The surface this nanobody covers is mostly loop and strand, with aromatic side chains scattered among acidic ones. It belongs to CdiI, a ribonuclease toxin immunity protein from an unclassified Stenotrophomonas. Every interface here comes from a model, and every effect on binding is predicted rather than measured.

Target: MYIQNKYLFEERPDTSNPAWIVKRYFDEVYDSGHFVHVVSLLAKRWGYTTDDVACHFPDHDSFFEEDRFEGVQFIVALPLPQPDEVVVSDAEFVAWLQESCRRYLLKHPSDEAEISEALGQLATWFIPER

Starting nanobody, numbered sequentially rather than by an antibody scheme: EVQLVESGGGLVQPGGSLRLSCAASGFTIRRYAMAWFRQAPGKEREGVSGIKVLTGKTYYADSVKGRFTISSDNAKNTVYLQMNSLRPEDTAVYYCARVASSAYKQSEEDRKTYWGKGTLVTVSS

Here is the predicted structure of the unmutated complex.
């Protein structure tokens, strides 16, 4: 019996809203079966890229000038004929990461300790607004 | 086990063309940034062109814009540099590289640039 794909946000994204790119990223990561591991990478500002989607952080020393942005970049490449992307603020990124984890825990409550530990990495760099 | 093998270098007259190839193994180019660098005798290695394979975004040094075109073929795991309108100052050893970037670091190995052995391009009349 095959386990069907599951989504944290939506099976059919509303592409009229740029937020669909962020939702698609986390849904692809969830479908991959590596969600908790990827949360631990993203929470410490390590990127994660598949053949289909990517999450990138700025690199001001990059060979490529477009890596010298501010915020966090999400990319959807497949199955689009042209890749699409959005850059969100650090605060928006943290909110999206936390919401994806909240939705994940509704489906996987036994992973709470691991998710909490991964999200604790945010405190090493993220300073919330007052 | 990351390996980059350049080919297609040679001797060509000014105004001529060459196509360089960089066959990659030990990783999938689609998830990385790939680039060509060159080093002329007595000079420092300089960036020539680059491509982010996932998105197709490219970079060109001012000295080669309009003459050189970088491309990739995911099925062959290969990056190309089409060099047109070659000039004597393009004479150099050309190196393929998998460019380090903290932007998509998933392991410590992603922090280092990997280099090919190089292929010689000589442009002279």
């Amino acid at each position: 019996m095959y386990i069907q794909n599951k989504y944290l946000f939506e099976e059919r994204p509303d592409t009229s809203n740029p937020a669909w790119i962020v939702k698609r990223y986390f849904d692809e990561v969830y479908d991959s079966g590596h969600f908790v591991h990827v949360v631990s990478l993203l929470a410490k500002r390590w990127g994660y890229t598949t053949d289909d989607v990517a999450c990138h952080f700025p690199d001001h020393d990059s060979f490529f000038e477009e890596d010298r942005f501010e915020g966090v970049q999400f990319i959807v490449a497949l199955p689009l004929p042209q890749p699409d992307e959005v850059v969100v603020s650090d605060a928006e990124f943290v909110a999206w990461l936390q919401e994806s984890c909240r939705r994940y825990l509704l489906k996987h409550p036994s992973d709470e300790a691991e998710i909490s530990e991964a999200l604790g990495q945010l405190a090493t760099w993220f300073i919330p607004e007052r | 086990e990351v390996q980059l093998v350049e080919s297609g270098g040679g001797l060509v007259q000014p105004g001529g063309s060459l196509r360089l190839s960089c066959a990659a193994s030990g990783f999938t180019i689609r998830r990385y940034a790939m680039a060509w660098f060159r080093q002329a005798p007595g000079k420092e290695r300089e960036g020539v062109s680059g491509i982010k394979v996932l998105t197709g975004k490219t970079y060109y040094a001012d000295s080669v814009k309009g003459r050189f075109t970088i491309s990739s073929d995911n099925a062959k795991n290969t990056v190309y540099l089409q060099m047109n309108s070659l000039r004597p100052e393009d004479t150099a050893v050309y190196y393929c590289a998998r460019v380090a970037s903290s932007a998509y670091k998933q392991s410590e190995e992603d922090r280092k640039t990997y280099w090919g052995k190089g292929t010689l391009v000589t442009v002279s009349s």

Each candidate is made from, and compared with, the best design so far: the incumbent. Substitutions are always in the binder.

What happens when S102G and K105A trim CDR3? The backbone of S102 hydrogen-bonds to target D59, while K105 lies against W46 and bonds backbone to backbone with G47. Predicted stability hardly moves, so the starting design stays. The W46 contact goes, but both hydrogen bonds survive, probably because neither needs the binder's side chain.

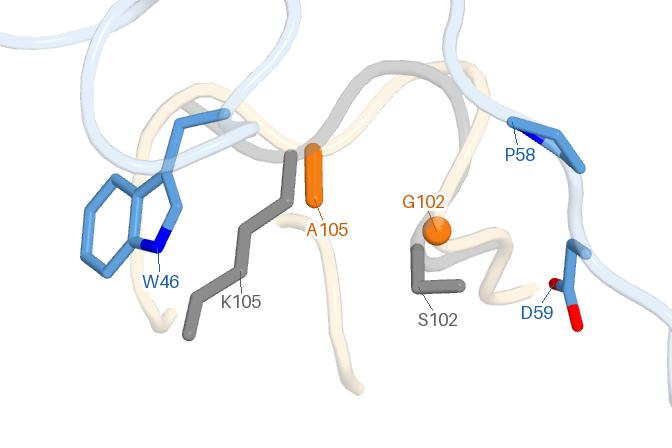
S102G and K105A near target W46, P58 and D59, with old side chains gray, new ones orange and target residues blue. Throughout, dashed lines are the polar contacts of just the one model drawn; the text goes by what most predictions agree on, which may be fewer bonds.

What if K105A comes with A103N, where the alanine makes a backbone hydrogen bond with target F57? This pair is predicted to stabilize the complex and becomes the incumbent. N103 bonds to the F57 backbone and rests against H56. Binder S101 and S102 release D59, S102 bonds to G47, and R111 reaches W46. Since K105A brought no gain alongside S102G, the asparagine is the likelier cause.

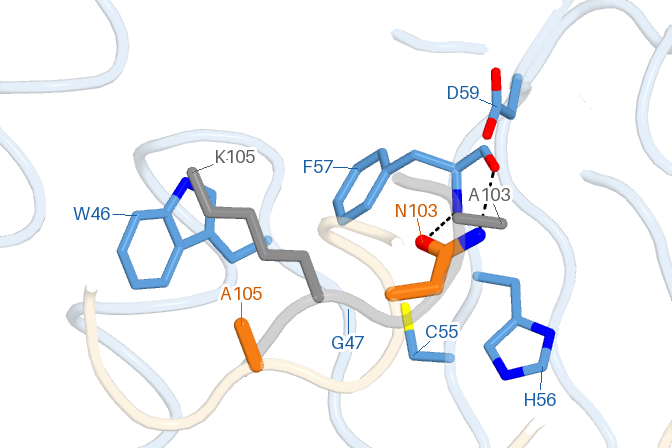
A103N and K105A with target W46, G47, H56, F57 and D59.

How do R31L and E108P fare? R31 touches target T50 and forms a salt bridge with D51, while E108 leans on W46. The candidate is predicted to destabilize the complex. Leucine keeps only T50, and proline leaves W46. Either loss could matter, even though binder R30 picks up a salt bridge to D51.

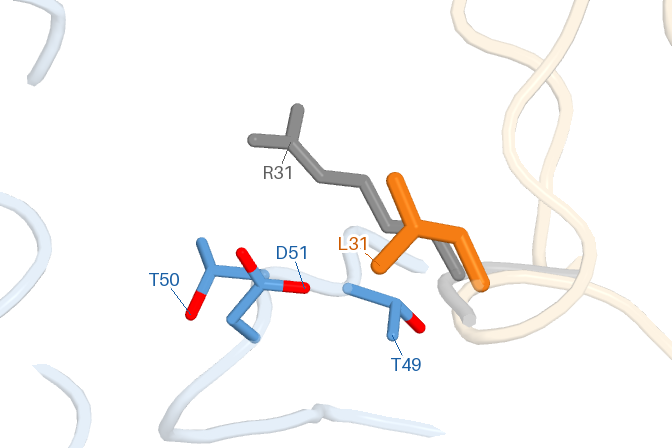
R31L beside target T49, T50 and D51.

And S107D with E108R, at two positions that respectively graze and rest on target W46? Predicted stability is about the same, and the incumbent stays. D107 brushes H37, while R108 keeps the W46 contact, suggesting that charge matters little at position 108.

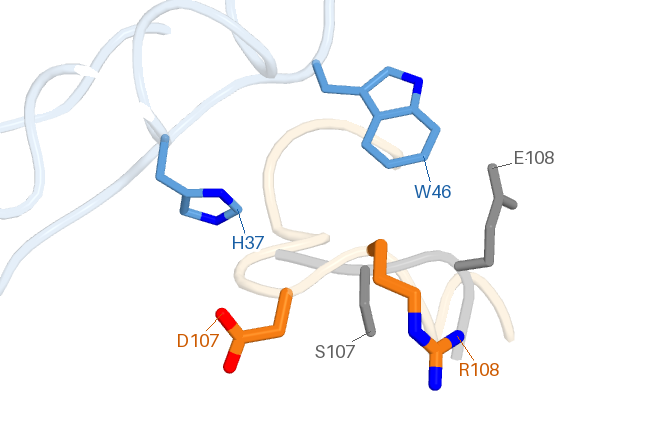
S107D and E108R near target H37 and W46.

What do L54F and K57R do in CDR2? L54 touches target D51 and A77, and K57 lies along E66 while pairing with E85. Together they are predicted to destabilize the complex. Arginine preserves the lysine's contacts, and phenylalanine spreads across T49, D51 through A54, I75 and A77. The ring may crowd the site or shield acidic groups from water.

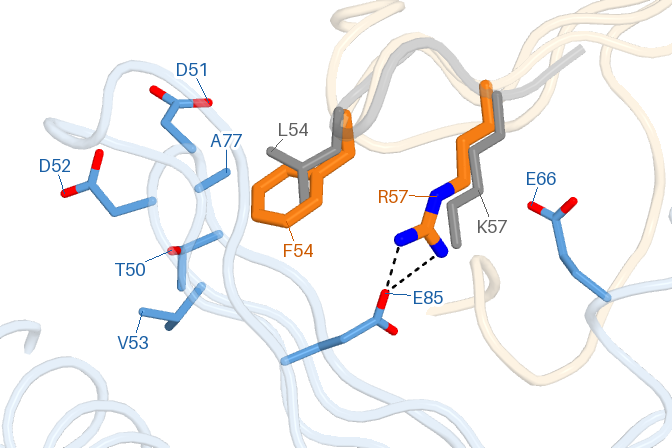
L54F and K57R with target D51, D52, V53, E66, A77 and E85.

What if K57R is joined by Q106E, whose glutamine only skims target H37, L41, W46 and Y48? No real change is predicted, and neither is kept. R57 adds a salt bridge to E66, while E106 remains peripheral. That makes L54F the likelier liability in the previous candidate.

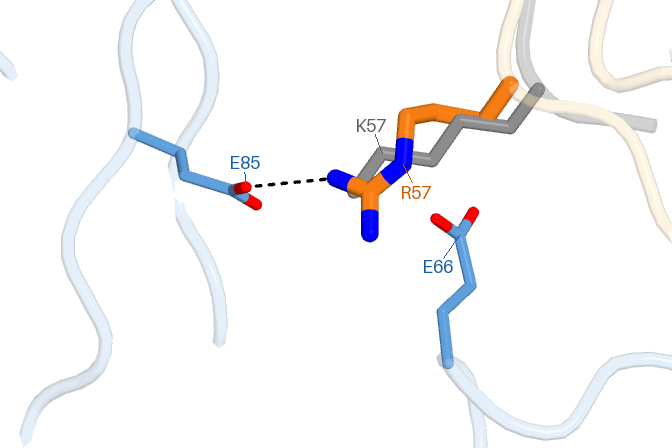
K57R with target E66 and E85.

What about T55F and Q106A? T55 sits against target I75 and P83, and Q106 still makes only glancing contacts. The prediction is a destabilized complex. F55 trades P83 for A54, H56 and A77, while binder R30, R31 and K57 each lose some packing. The larger ring may be pushing its neighbors out of place.

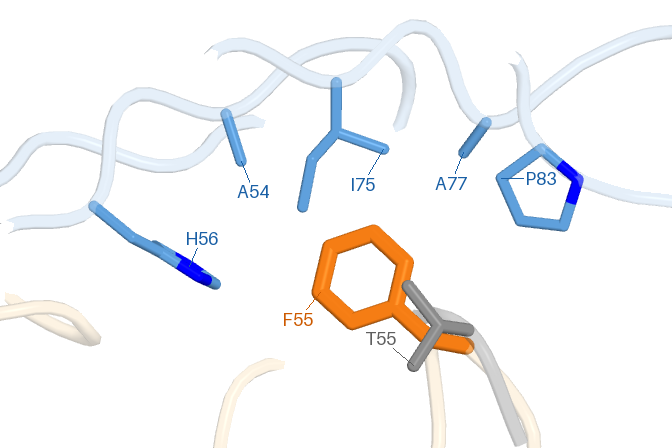
T55F among target A54, H56, I75, A77 and P83.

How does the interface take R31T and N103A? R31 holds the salt bridge to target D51, and N103 engages H56 and the F57 backbone. These substitutions are predicted to destabilize the complex. Threonine touches T49 and T50 without the bridge, alanine makes only faint contacts, and binder S102 returns from G47 to D59. Both changes plausibly contribute.

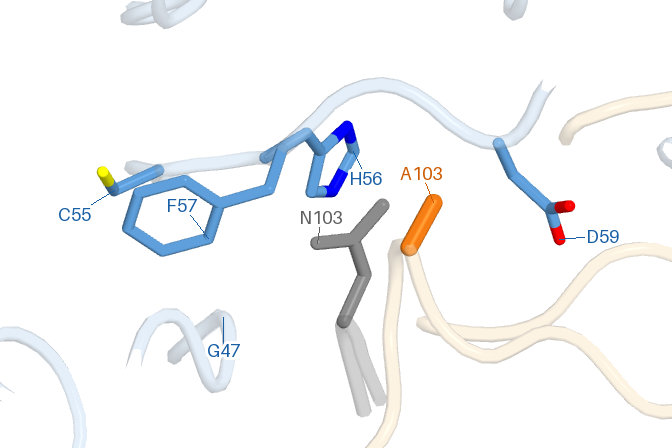
N103A near target G47, C55, H56, F57 and D59.

What comes of T55Y and Y59I, where the threonine meets target I75 and P83 and the tyrosine lies against F63 and F64? Predicted stability falls. Isoleucine keeps both phenylalanines, but Y55 turns to H56, with a hydrogen bond, and to L78. Binder R30 swaps its backbone bond to D51 for a salt bridge, and L54 loses A77. Again, a ring at position 55 seems to disturb its surroundings.

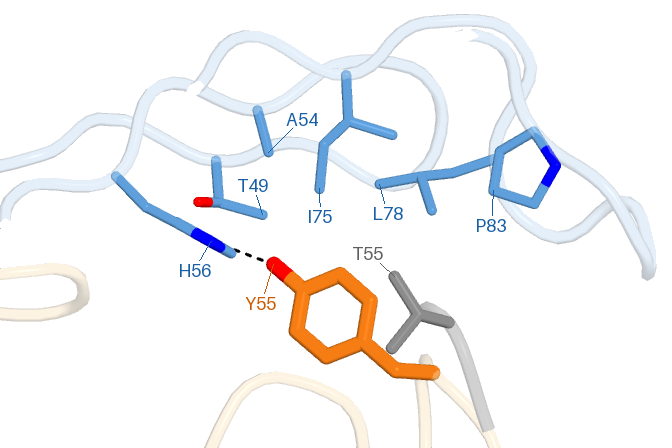
T55Y with target H56, I75, L78 and P83.

What if A35M, at an alanine touching target F63, accompanies Q106E at the loosely engaged glutamine? This candidate is predicted to stabilize the complex, and it takes over as incumbent. Methionine reaches both F63 and F64, and E106 settles against Y48. A flexible hydrophobic chain suits aromatic rings, and Q106E gave no gain with K57R, so A35M probably contributes more.

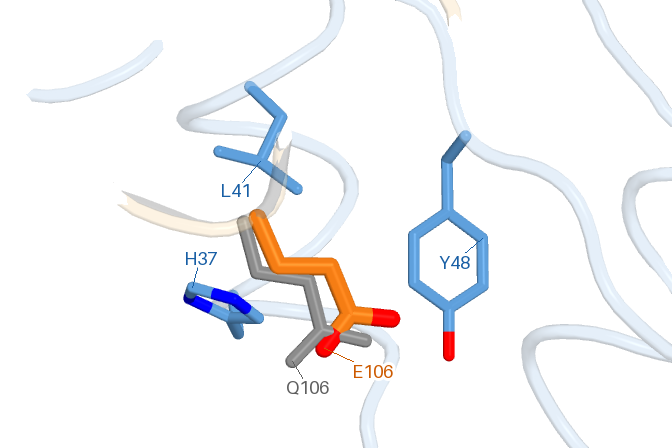
Q106E near target H37, L41 and Y48.

How about Y104K and S107T? Y104 rests on target H56, and S107 just brushes W46. Destabilization is predicted. Both contacts persist, but binder S102 loses its backbone bond to G47. Lysine may be a poorer partner for histidine than a flat ring is.

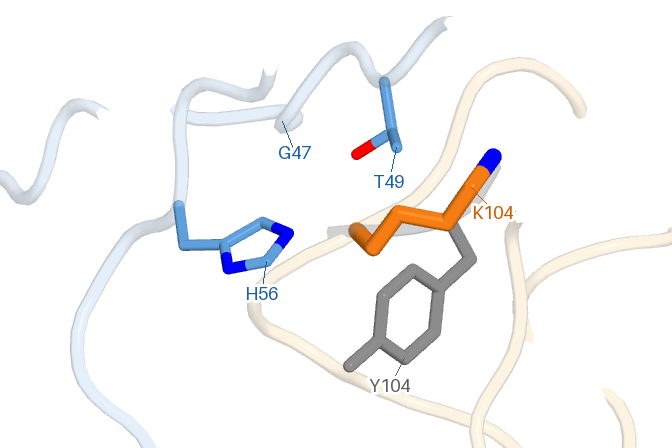
Y104K with target G47, T49 and H56.

Do T58I and S107V matter, at positions that only graze target F64 and W46, respectively? The predicted stability is essentially unchanged, so the incumbent remains. Both new side chains stay at the margin, with I58 also skimming E66, and probably bury too little surface to help.

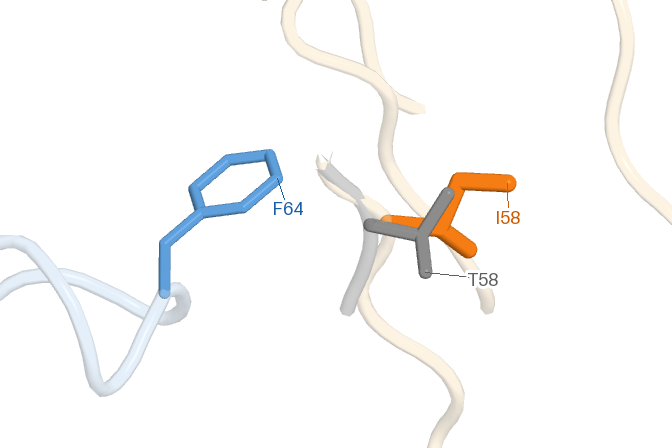
T58I beside target F64.

What follows from N103L and E106F? N103 touches target H56 and F57 and bonds to the F57 backbone, while E106 meets Y48. The pair is predicted to destabilize the complex. F106 adds contacts with H34 and H37, but L103 keeps only H56. Leucine's side chain cannot hydrogen-bond, which may explain the cost.

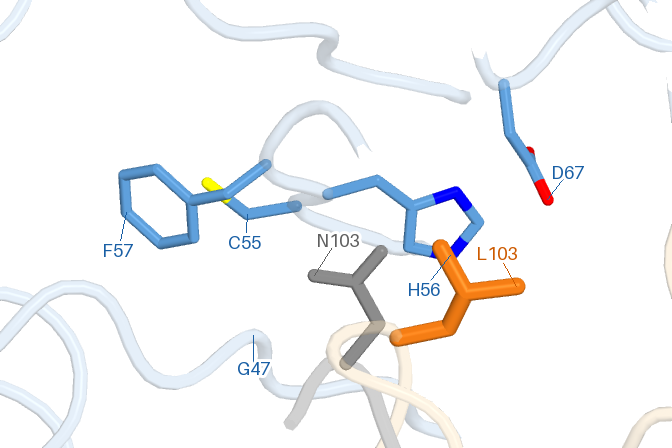
N103L near target G47, C55, H56 and F57.

What do K57H, S107D and R111Y do together? K57 lies along target E66, S107 grazes W46, and R111 rests against that same tryptophan. The trio is predicted to stabilize the complex and becomes the incumbent. H57 hydrogen-bonds to E66, Y111 and A105 both lie against W46, and D107 stays marginal, while E106 loses Y48. The new bond and the aromatic pairing are plausible causes, though neither is isolated.

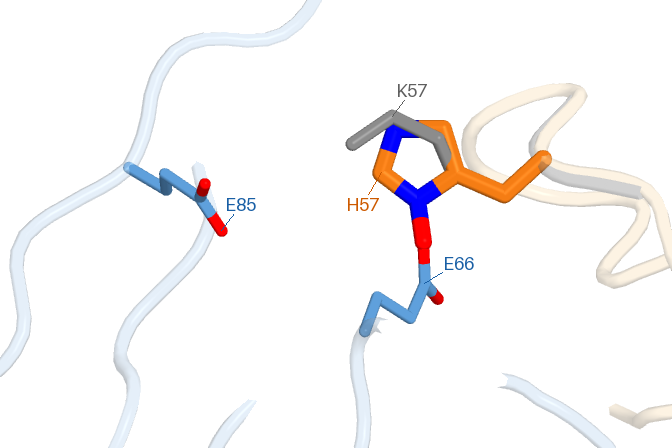
K57H with target E66 and E85.

How does CDR1 respond to R30H and R31W? R30 bonds to the backbone of target D51 and touches L78, while R31 meets T50 and pairs with D51's charge. The complex is predicted to be strongly destabilized. Histidine makes no lasting contact, and tryptophan reaches T49, D51, A54 and A77. Binder L54 and T55 lose their packing, suggesting that the arginines help position CDR2 as well, or that tryptophan displaces it.

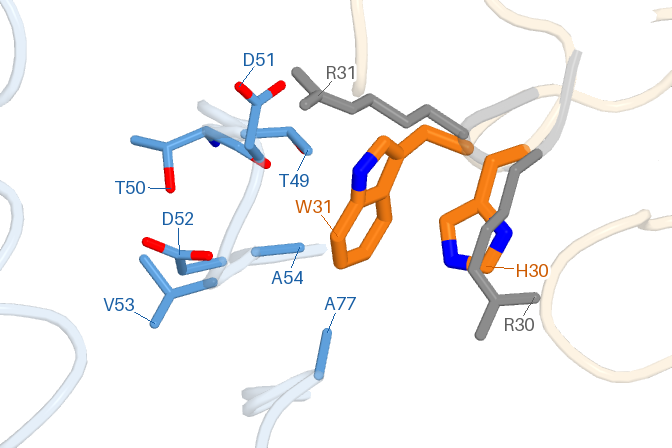
R30H and R31W near target T49, T50, D51, A54 and A77, with the old binder laid onto the new pose.

And L54A, Y59M and S102F? L54 touches target A77, Y59 meets F63 and F64, and S102 lies against W46 while bonding to G47. This combination is predicted to destabilize the complex severely. M59 and F102 keep their predecessors' contacts, but A54 falls out of reach. Binder R30 loses its bond to D51, F37 loses F63, and T55 loses P83. Such scattered losses suggest a shifted fit that cannot be pinned on one substitution.

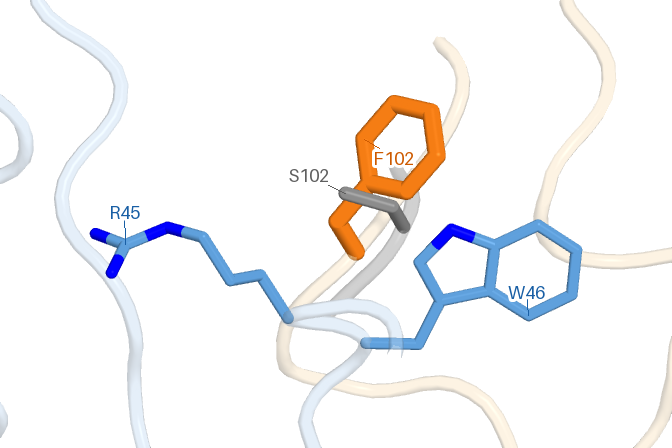
S102F beside target R45 and W46.

The best design overall carries A35M, K57H, A103N, K105A, Q106E, S107D and R111Y. Its interface is modelled with confidence, and the complex is predicted to be far more stable than at the start.

Final nanobody: EVQLVESGGGLVQPGGSLRLSCAASGFTIRRYAMMWFRQAPGKEREGVSGIKVLTGHTYYADSVKGRFTISSDNAKNTVYLQMNSLRPEDTAVYYCARVASSNYAEDEEDYKTYWGKGTLVTVSS

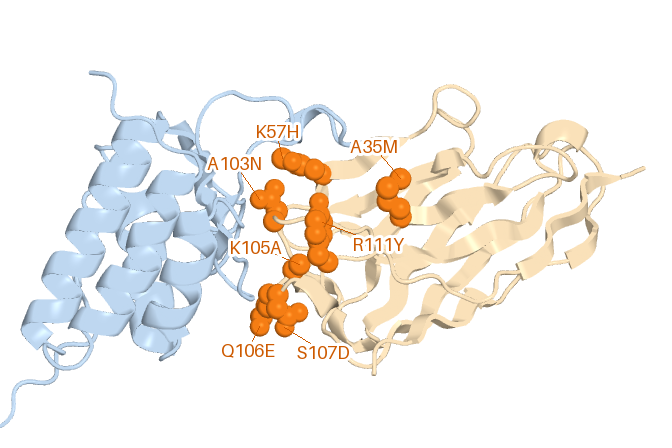
The final complex, with the target pale blue, the binder pale orange and side chains that differ from the start as orange spheres.

On the target's acidic patches, the predictions favor charged or hydrogen-bonding partners: binder R30 and R31 at D51, K52 at E66 and D67, and H57 at E66. Target F63 and F64 suit hydrophobic cover from binder A33, M35, F37 and Y59. In CDR3, the favored arrangement has N103 bonding to the target's F57 backbone, Y104 against H56, S102 bonding to G47, and A105, E108 and Y111 gathered around W46.

Near target I75, A77 and P83, the predictions favor the moderate size of binder L54 and T55. They argue against rings at either position, shrinking L54, or replacing R31 or N103, although all those changes came with other substitutions. Extra contacts alone are a poor guide, since several bulky side chains touch more of the target in candidates predicted to be less stable.